# Tuning a minibinder against a Methanosarcina DUF2769 domain-containing protein

Target sequence: MEGTTHTLPITKQEEIVTQMCICPDCPSWIEGGERGGFCFETIPKSRYISEEKGCICSSCPVANRVGFSDSYYCTREPEEK

Starting minibinder, 83 residues: GPLNASNYSAKTRALINETWDIMFALLENPKDKKISPKDSWRRILRLRREIIKEAGKSATARHILRIQLRKAKKIVKRAKLLQ

Predicted starting complex, target first:
Amino acid sequence: MEGTTHTLPITKQEEIVTQMCICPDCPSWIEGGERGGFCFETIPKSRYISEEKGCICSSCPVANRVGFSDSYYCTREPEEK
Amino acid sequence: GPLNASNYSAKTRALINETWDIMFALLENPKDKKISPKDSWRRILRLRREIIKEAGKSATARHILRIQLRKAKKIVKRAKLLQ
Repeated sequence: MEGTTHTLPITKQEEIVTQMCICPDCPSWIEGGERGGFCFETIPKSRYISEEKGCICSSCPVANRVGFSDSYYCTREPEEK
Repeated sequence: GPLNASNYSAKTRALINETWDIMFALLENPKDKKISPKDSWRRILRLRREIIKEAGKSATARHILRIQLRKAKKIVKRAKLLQ
């Protein structure tokens, strides 16, 4: 259970995103009411972010927690995560 | 130029990640008496000083430090209220 963040209950994912997600502080971020958390497979790609203007995912606590080291999850559909 | 995590060393990245780990421990274990919010705050501030020493000239590291401080204040305060 604790060893696989990809299978966390939705309420846990929401808490982690609310408290720890740094997508809103990312250079590529475009404000439009989204909360972030794009590294989770349950979260669709951003409706607003389409340009790669810099990425801090390698230093992101949420991305590191789910075990991903890729970048620009915000432009990736769930099946690409 | 744009912010990029590659602008700082592996040592700096490890220190940044250790800070995140302390914050996760507080977030995920709000009732665990072995995880003191006060001690956690002191450890976070010590790690912050080490990151500044190691990578104070890195724009990306400084950006991450600002985020960490803002979130740590919130998470520590929440943990104190829950314990």

The target site includes hydrophobic I16, M20, I22, P27, I56 and P61, polar Q19, S58, S59 and N64, and charged D25 and R65. The binder meets it mainly through helices 1 and 3. All structures and binding outcomes here come from computation, with nothing measured.

Each round mutates the baseline, the best design so far. Residues belong to the binder unless labelled as the target's.

## Round 1

Q: In helix 3, H63 rests against target D25 and hydrogen-bonds to its backbone. Loop residue A5 grazes the target; R42 and L65 make no lasting contact. Is A5Y+R42K+H63K+L65A worth pursuing for binding?

A: Not for predicted binding, which is about unchanged, so the baseline stays. K63 reproduces both histidine contacts and the other three sit idle, which probably explains the tie.

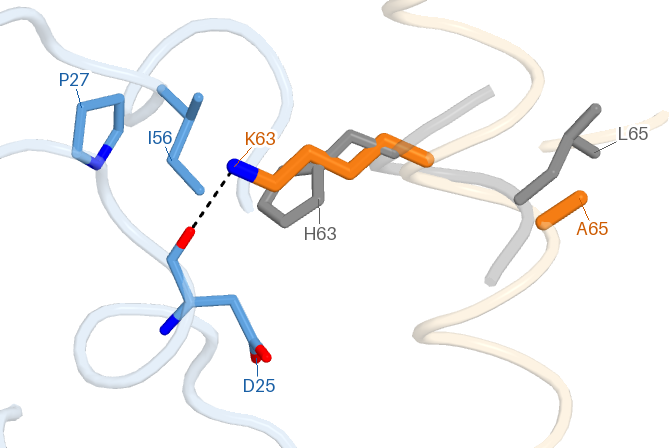
H63K+L65A near target D25, P27 and I56, with old side chains gray, new ones orange and target residues blue. Here and below, any dashes link polar atoms that lie close in one sampled model; only those that persist from model to model count as bonds in the text.

## Round 2

Q: Also in helix 3, I64 lies against target I56 and S59, and I67 against target I22 and D25. Is I64L+I67L beneficial, detrimental or neutral?

A: Neutral in the prediction, and not kept. L67 holds both partners, while L64 loses its own. New backbone hydrogen bonds linking L3 and A5 with target S59 may compensate.

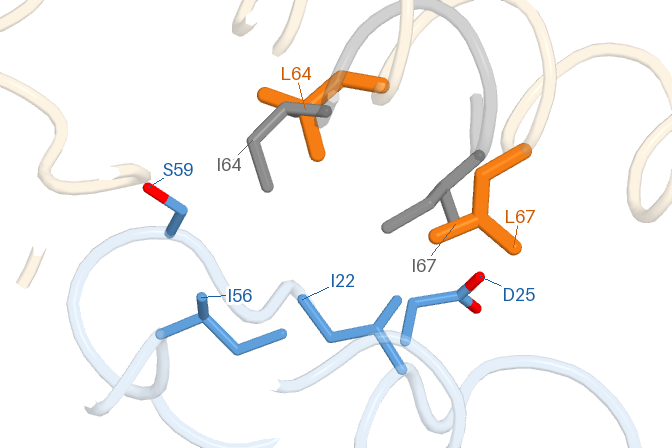
I64L+I67L with target I22, D25, I56 and S59.

## Round 3

Q: Loop residue L3 touches target P27, and L27 in helix 1 covers target E15, Q19 and M20. I67 meets target I22 and D25, while I75 grazes target Q19 and M20. Does L3N+L27F+I67V+I75L improve recognition?

A: No, predicted recognition worsens. F27 adds target I16, but N3 disengages, V67 loses target I22, and L75 only brushes target M20. M23 and K71 also stop packing against that methionine, so thinner hydrophobic coverage may be responsible.

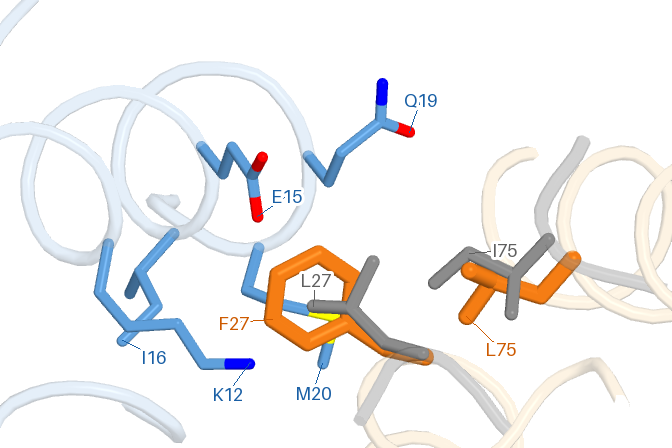
L27F+I75L with target E15, I16, Q19 and M20.

## Round 4

Q: L3 contacts target P27, H63 bonds to the target D25 backbone, and K31 and L69 have no stable partners. Does L3P+K31A+H63L+L69Y improve complementarity?

A: No, modelled binding is about unchanged, and the baseline stands. L63 trades the hydrogen bond for packing against target I56; the other three make no lasting contact. The new hydrophobic contact may offset the losses.

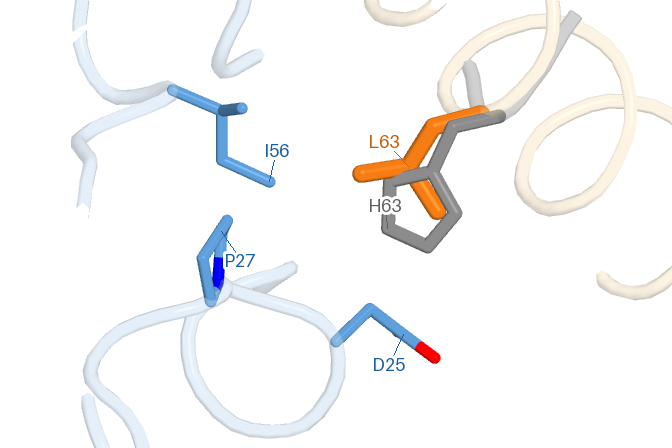
H63L with target D25, P27 and I56.

## Round 5

Q: Loop residues N4 and A5 skim target C55, I64 meets target I56 and S59, and R70 in helix 3 forms a salt bridge with target D25. Is binding worse or better with N4M+A5N+I64T+R70G?

A: Neither, as computed, so nothing is kept. N5, T64 and G70 are disengaged, but M4 reaches target I56, perhaps standing in for I64. The salt bridge appears dispensable here.

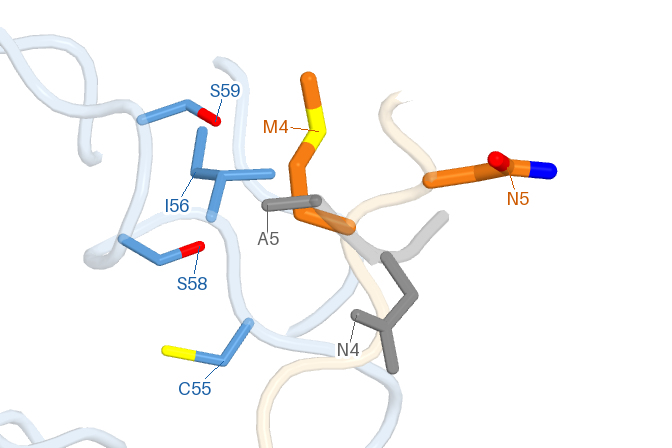
N4M+A5N with target C55, I56, S58 and S59.

## Round 6

Q: In helix 1, L27 covers target E15, Q19 and M20, and E28 pairs with target R65. Is L27Q+E28D worth pursuing?

A: Not for binding, which is predicted to stay about level. The shorter D28 retains its negative charge and the salt bridge. Q27 keeps only target Q19, and K71 loses its hydrogen bonds to the target backbone, suggesting that the lost contacts are secondary.

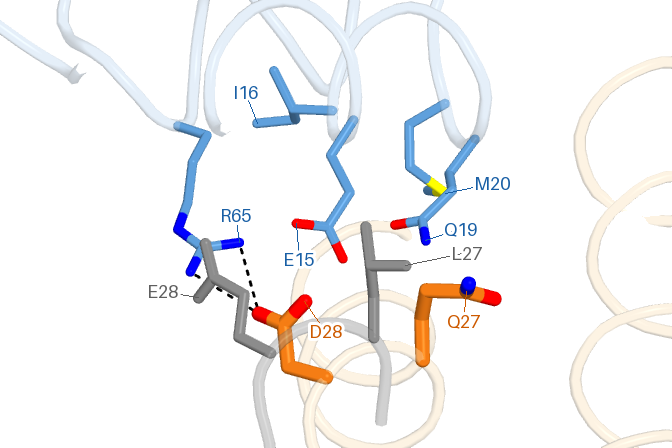
L27Q+E28D with target E15, Q19, M20 and R65.

## Round 7

Q: In the opening loop, L3 touches target P27 and A5 grazes target C55, S58 and S59. Which label fits L3I+A5Y: beneficial, detrimental or neutral?

A: Neutral, by prediction, leaving the baseline in place. I3 lets go, while Y5 lies against target P27 and G54. Aromatic rings pack well on proline, so one contact plausibly replaces another.

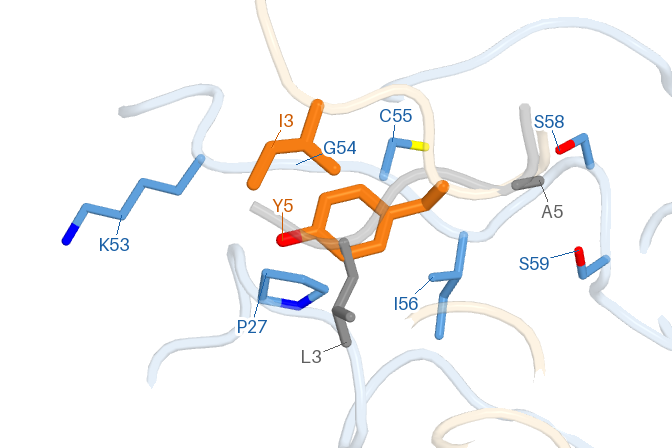
L3I+A5Y with target P27, G54, C55, S58 and S59.

## Round 8

Q: K71 in helix 3 touches target M20 and hydrogen-bonds to the backbone of target Q19 and C21. L3 meets target P27, while the binder's A5 and I16 brush target S59. Does L3Y+A5D+I16F+K71R confer improved recognition?

A: No, computed recognition is essentially unaffected, and the set is dropped. Y3 spans target P27, C55 and I56, D5 bonds to target S58 and S59, and R71 to the backbone of target T18 and C21. Losses may cancel these gains: F16 disengages, W20 leaves target I22, and L27 leaves target M20.

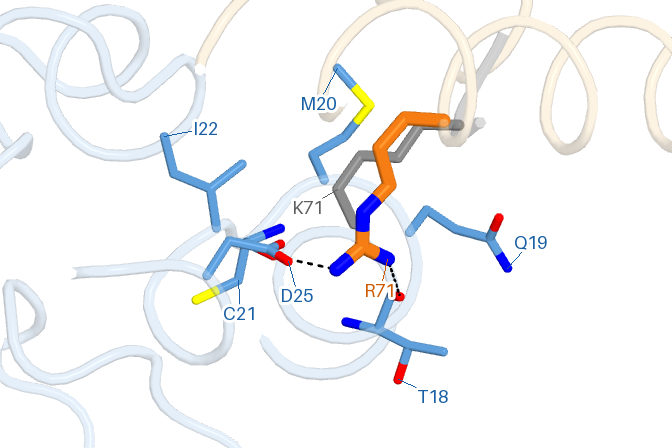
K71R with target T18, Q19, M20 and C21.

## Round 9

Q: In helix 1, M23 leans on target M20 and E28 pairs with target R65. Does M23L+E28W improve the fit at the interface?

A: No, predicted binding is much the same, so neither is kept. L23 preserves the methionine contact, and W28 lies against target L8 and R65. Its broad ring may repay the lost salt bridge through packing.

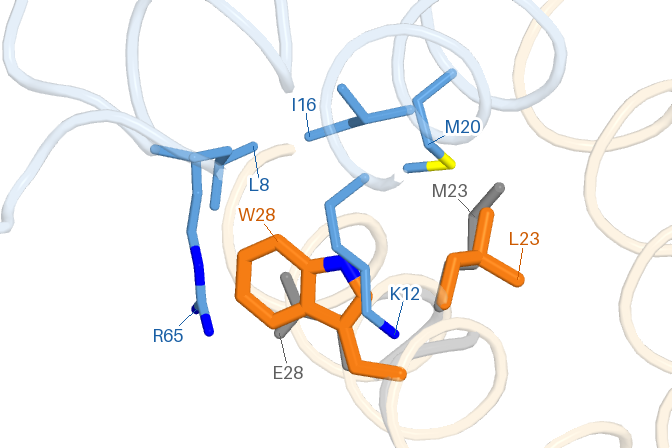
M23L+E28W with target L8, M20 and R65.

## Round 10

Q: W20 in helix 1 nestles among target M20, I22 and P61 and hydrogen-bonds to the target S59 backbone. K71 engages target Q19, M20 and C21. Is binding worse or better with W20I+K71F?

A: Far worse in the prediction, with no reliable placement of the binder from which to read contacts. Isoleucine lacks tryptophan's broad ring, and neither new side chain can donate a hydrogen bond. Losing W20 is a plausible cause, but K71F may contribute.

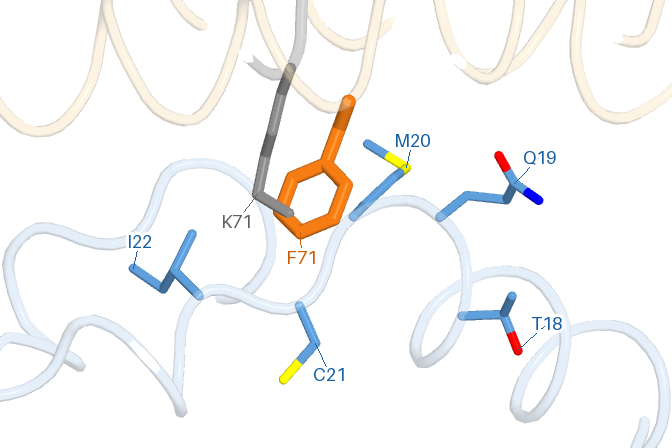
K71F with target Q19, M20 and C21.

## Round 11

Q: F24 in helix 1 sits among target I16, M20, P61 and R65, and I67 contacts target I22 and D25. Is F24Y+I67K worth pursuing?

A: No, it is predicted to bind far worse, and how it docks becomes uncertain. Burying a hydroxyl or a charge against hydrophobic surface is costly, so either mutation could be responsible.

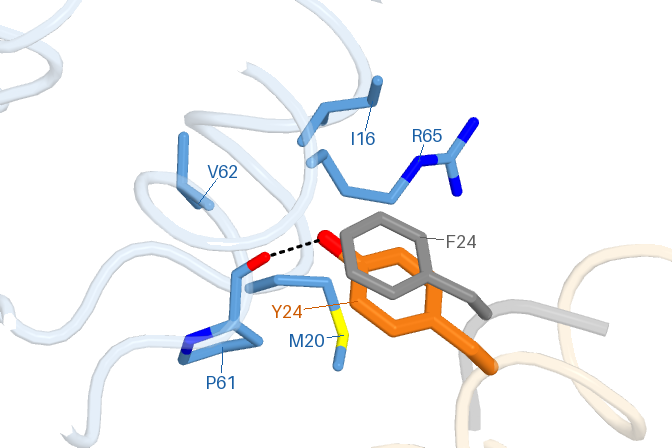
F24Y with target I16, M20, P61 and R65.

## Round 12

Q: N17 in helix 1 hydrogen-bonds to target N64, and H63 to the target D25 backbone. Is N17L+H63L beneficial, detrimental or neutral?

A: Beneficial for predicted binding, and this becomes the baseline. L17 packs against target N64, L63 covers target P27 and I56, and R13 gains a hydrogen bond to target N64. Leucine favors helices and buries nonpolar surface, which may help at both positions. H63L was part of a tie in round 4, but different mutations accompanied it, so neither leucine earns sole credit.

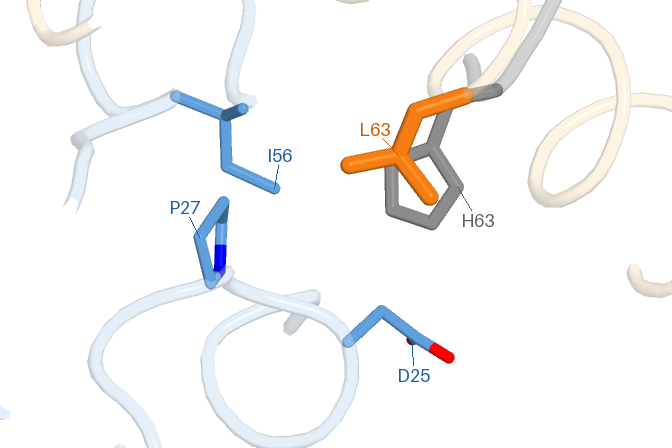
H63L with target D25, P27 and I56.

## Round 13

Q: Along helix 1, R13 bonds to target S58 and N64, and M23 grazes target M20. F24 contacts target I16, M20, P61 and R65, while L27 covers target Q19 and M20. Does R13Q+M23S+F24M+L27N improve recognition?

A: No, modelled recognition worsens. Q13 bonds to target S58 and S59, and M24 keeps phenylalanine's partners, but S23 disengages and N27 holds only target Q19. New hydrogen bonds may not repay the loss of a rigid ring and of hydrophobic cover around target M20.

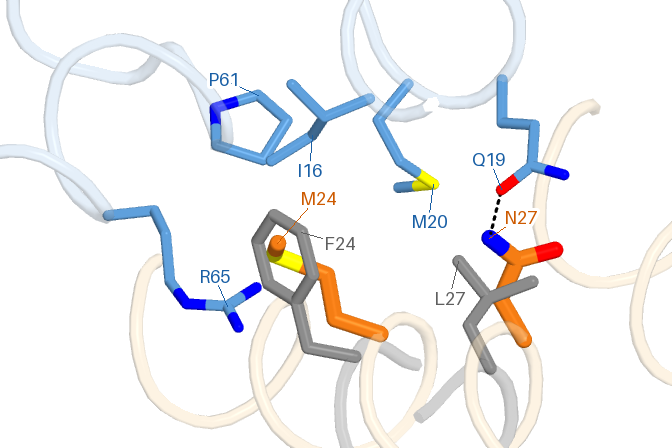
F24M+L27N with target I16, Q19, M20, P61 and R65.

## Round 14

Q: Loop residue Y8 hydrogen-bonds to target S59, which the binder's I16 brushes. L17 rests on target N64, and D21 grazes target R65. Does Y8F+I16L+L17I+D21H improve complementarity?

A: No, computed binding worsens. F8 lacks the bonding hydroxyl, L16 is disengaged, and I17 still meets target N64, which H21 skims. L63 also leaves target P27. The lost hydrogen bond is one likely cost, though it is not tested alone.

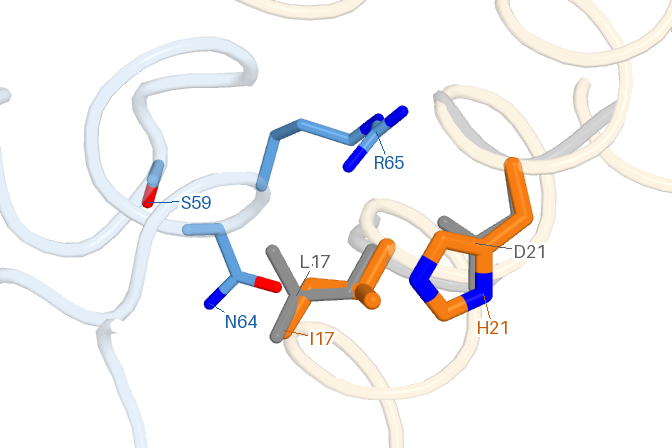
L17I+D21H with target S59, N64 and R65.

## Round 15

Q: In this baseline, N4 touches target G54 and Y72, and R70 pairs with target D25. Is binding worse or better with N4E+R70A?

A: Neither; the prediction is about level, and the baseline stays. Both positions lose their contacts, while L17 adds target S59. As in round 5, the salt bridge seems to matter little, perhaps because water competes for the charges.

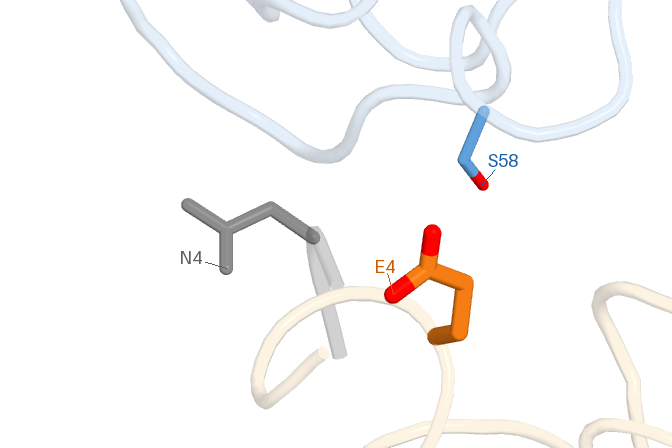
N4E near target S58, with the old binder overlaid on the new pose.

## Round 16

Q: L17 meets target N64, I67 touches target I22 and D25, R70 pairs with that aspartate, and loop residue K31 has no partner. Is L17D+K31A+I67V+R70K worth pursuing?

A: No, it is expected to bind worse. V67 and K70 retain the old contacts and A31 stays free, but D17 only grazes target N64, and R13 loses its bond there. Short, charged aspartate may be a poor replacement for leucine's packing surface.

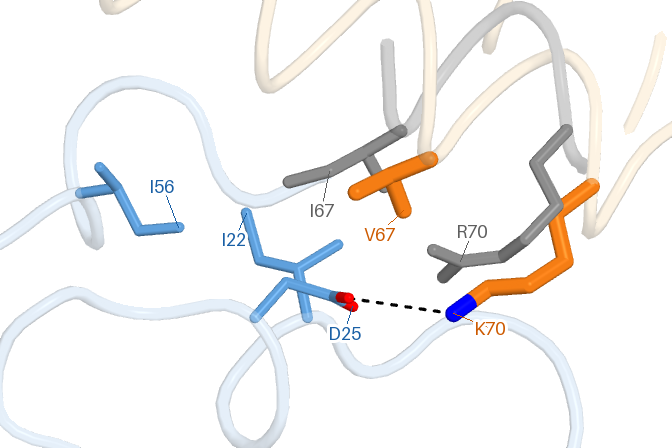
I67V+R70K with target I22, D25 and I56.

## Round 17

Q: The binder's I16 and D21 graze target S59 and R65, respectively. L27 covers target Q19 and M20, and I64 meets target I56 and S59. Is I16G+D21E+L27M+I64V beneficial, detrimental or neutral?

A: Detrimental, as modelled. E21 gains a salt bridge to target R65 and M27 keeps both partners, but G16 makes no contact and V64 merely skims target S59. Reduced packing, or glycine loosening helix 1, may outweigh the added charge pair.

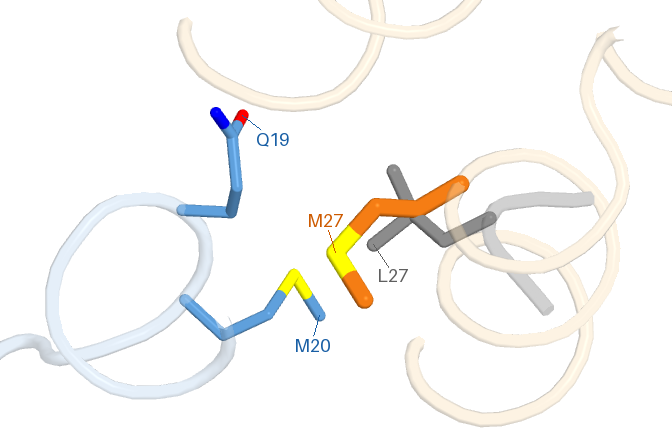
L27M with target Q19 and M20.

## Round 18

Q: R13 hydrogen-bonds to target N64 and the target S58 backbone. A5 in the loop, A55 in helix 2 and R78 in helix 3 have no stable partners in this baseline. Does A5S+R13Q+A55D+R78N confer improved recognition?

A: Yes, predicted recognition improves, and all four join the baseline. Q13 keeps only the backbone bond, and the others remain disengaged. The contacts do not explain the gain, and R13Q also appears in the unfavorable set of round 13.

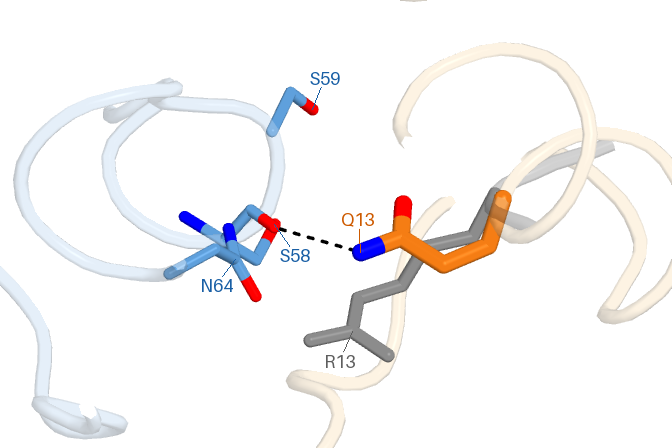
R13Q with target S58, S59 and N64.

## Round 19

Q: L17 rests on target N64, and I64 on target I56 and S59. Does L17Q+I64W improve complementarity?

A: No, predicted binding is far worse. Q17 scarcely reaches target N64, W64 bonds to the target S59 backbone, and the binder shifts. Y8 and Q13 lose their hydrogen bonds, while W20 slides from target M20 toward target S59, C60 and N64. The added bulk may displace the binder, though L17Q could share responsibility.

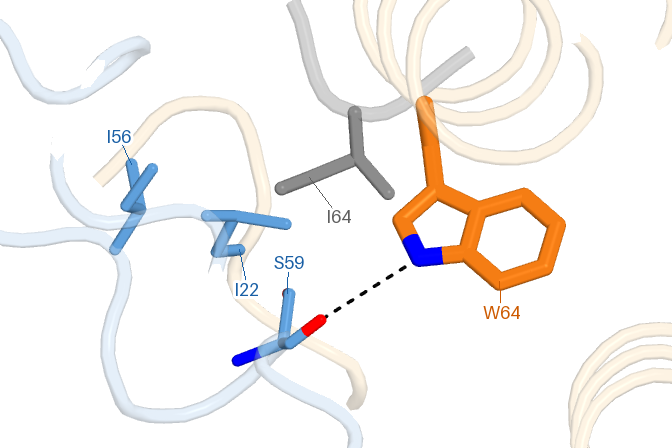
I64W with target I22, I56 and S59.

## What this target wants

The best design comes from round 18 and carries A5S+R13Q+N17L+A55D+H63L+R78N. It is predicted to bind far better than the start, with a confidently modelled interface.

Final sequence: GPLNSSNYSAKTQALILETWDIMFALLENPKDKKISPKDSWRRILRLRREIIKEDGKSATARLILRIQLRKAKKIVKNAKLLQ

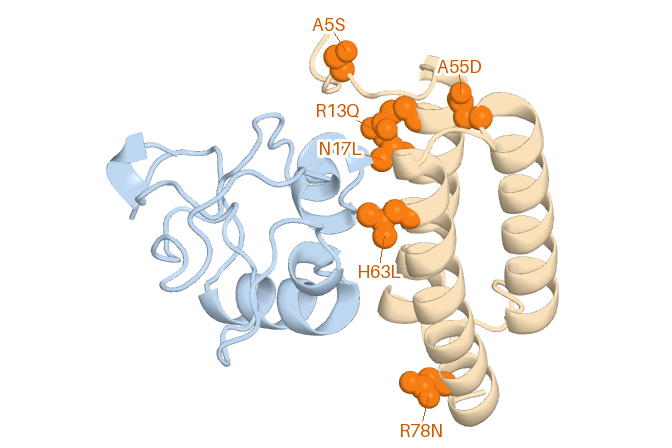
The final complex, with the target pale blue, the binder pale orange and side chains that differ from the start as orange spheres.

The predictions favor an aromatic center on helix 1, with W20 and F24 over target M20 and P61, flanked by L17 and L27. On helix 3, they favor medium-sized hydrophobic side chains at 63, 64 and 67, covering target P27, I56 and I22. Hydrogen bonds from Y8 to target S59 and from Q13 to the target S58 backbone line one edge. The salt bridges from E28 and R70 appear replaceable, and positions 3 to 5 tolerate varied chemistry.

The predictions argue against shrinking W20, adding polarity at 24 or 67, putting aspartate or glutamine at 17, crowding 64 with tryptophan, or removing the hydroxyl of Y8. Each warning is an inference from mutations made together. Overall, they favor keeping the target's hydrophobic patch covered by well-fitting side chains over collecting extra polar contacts.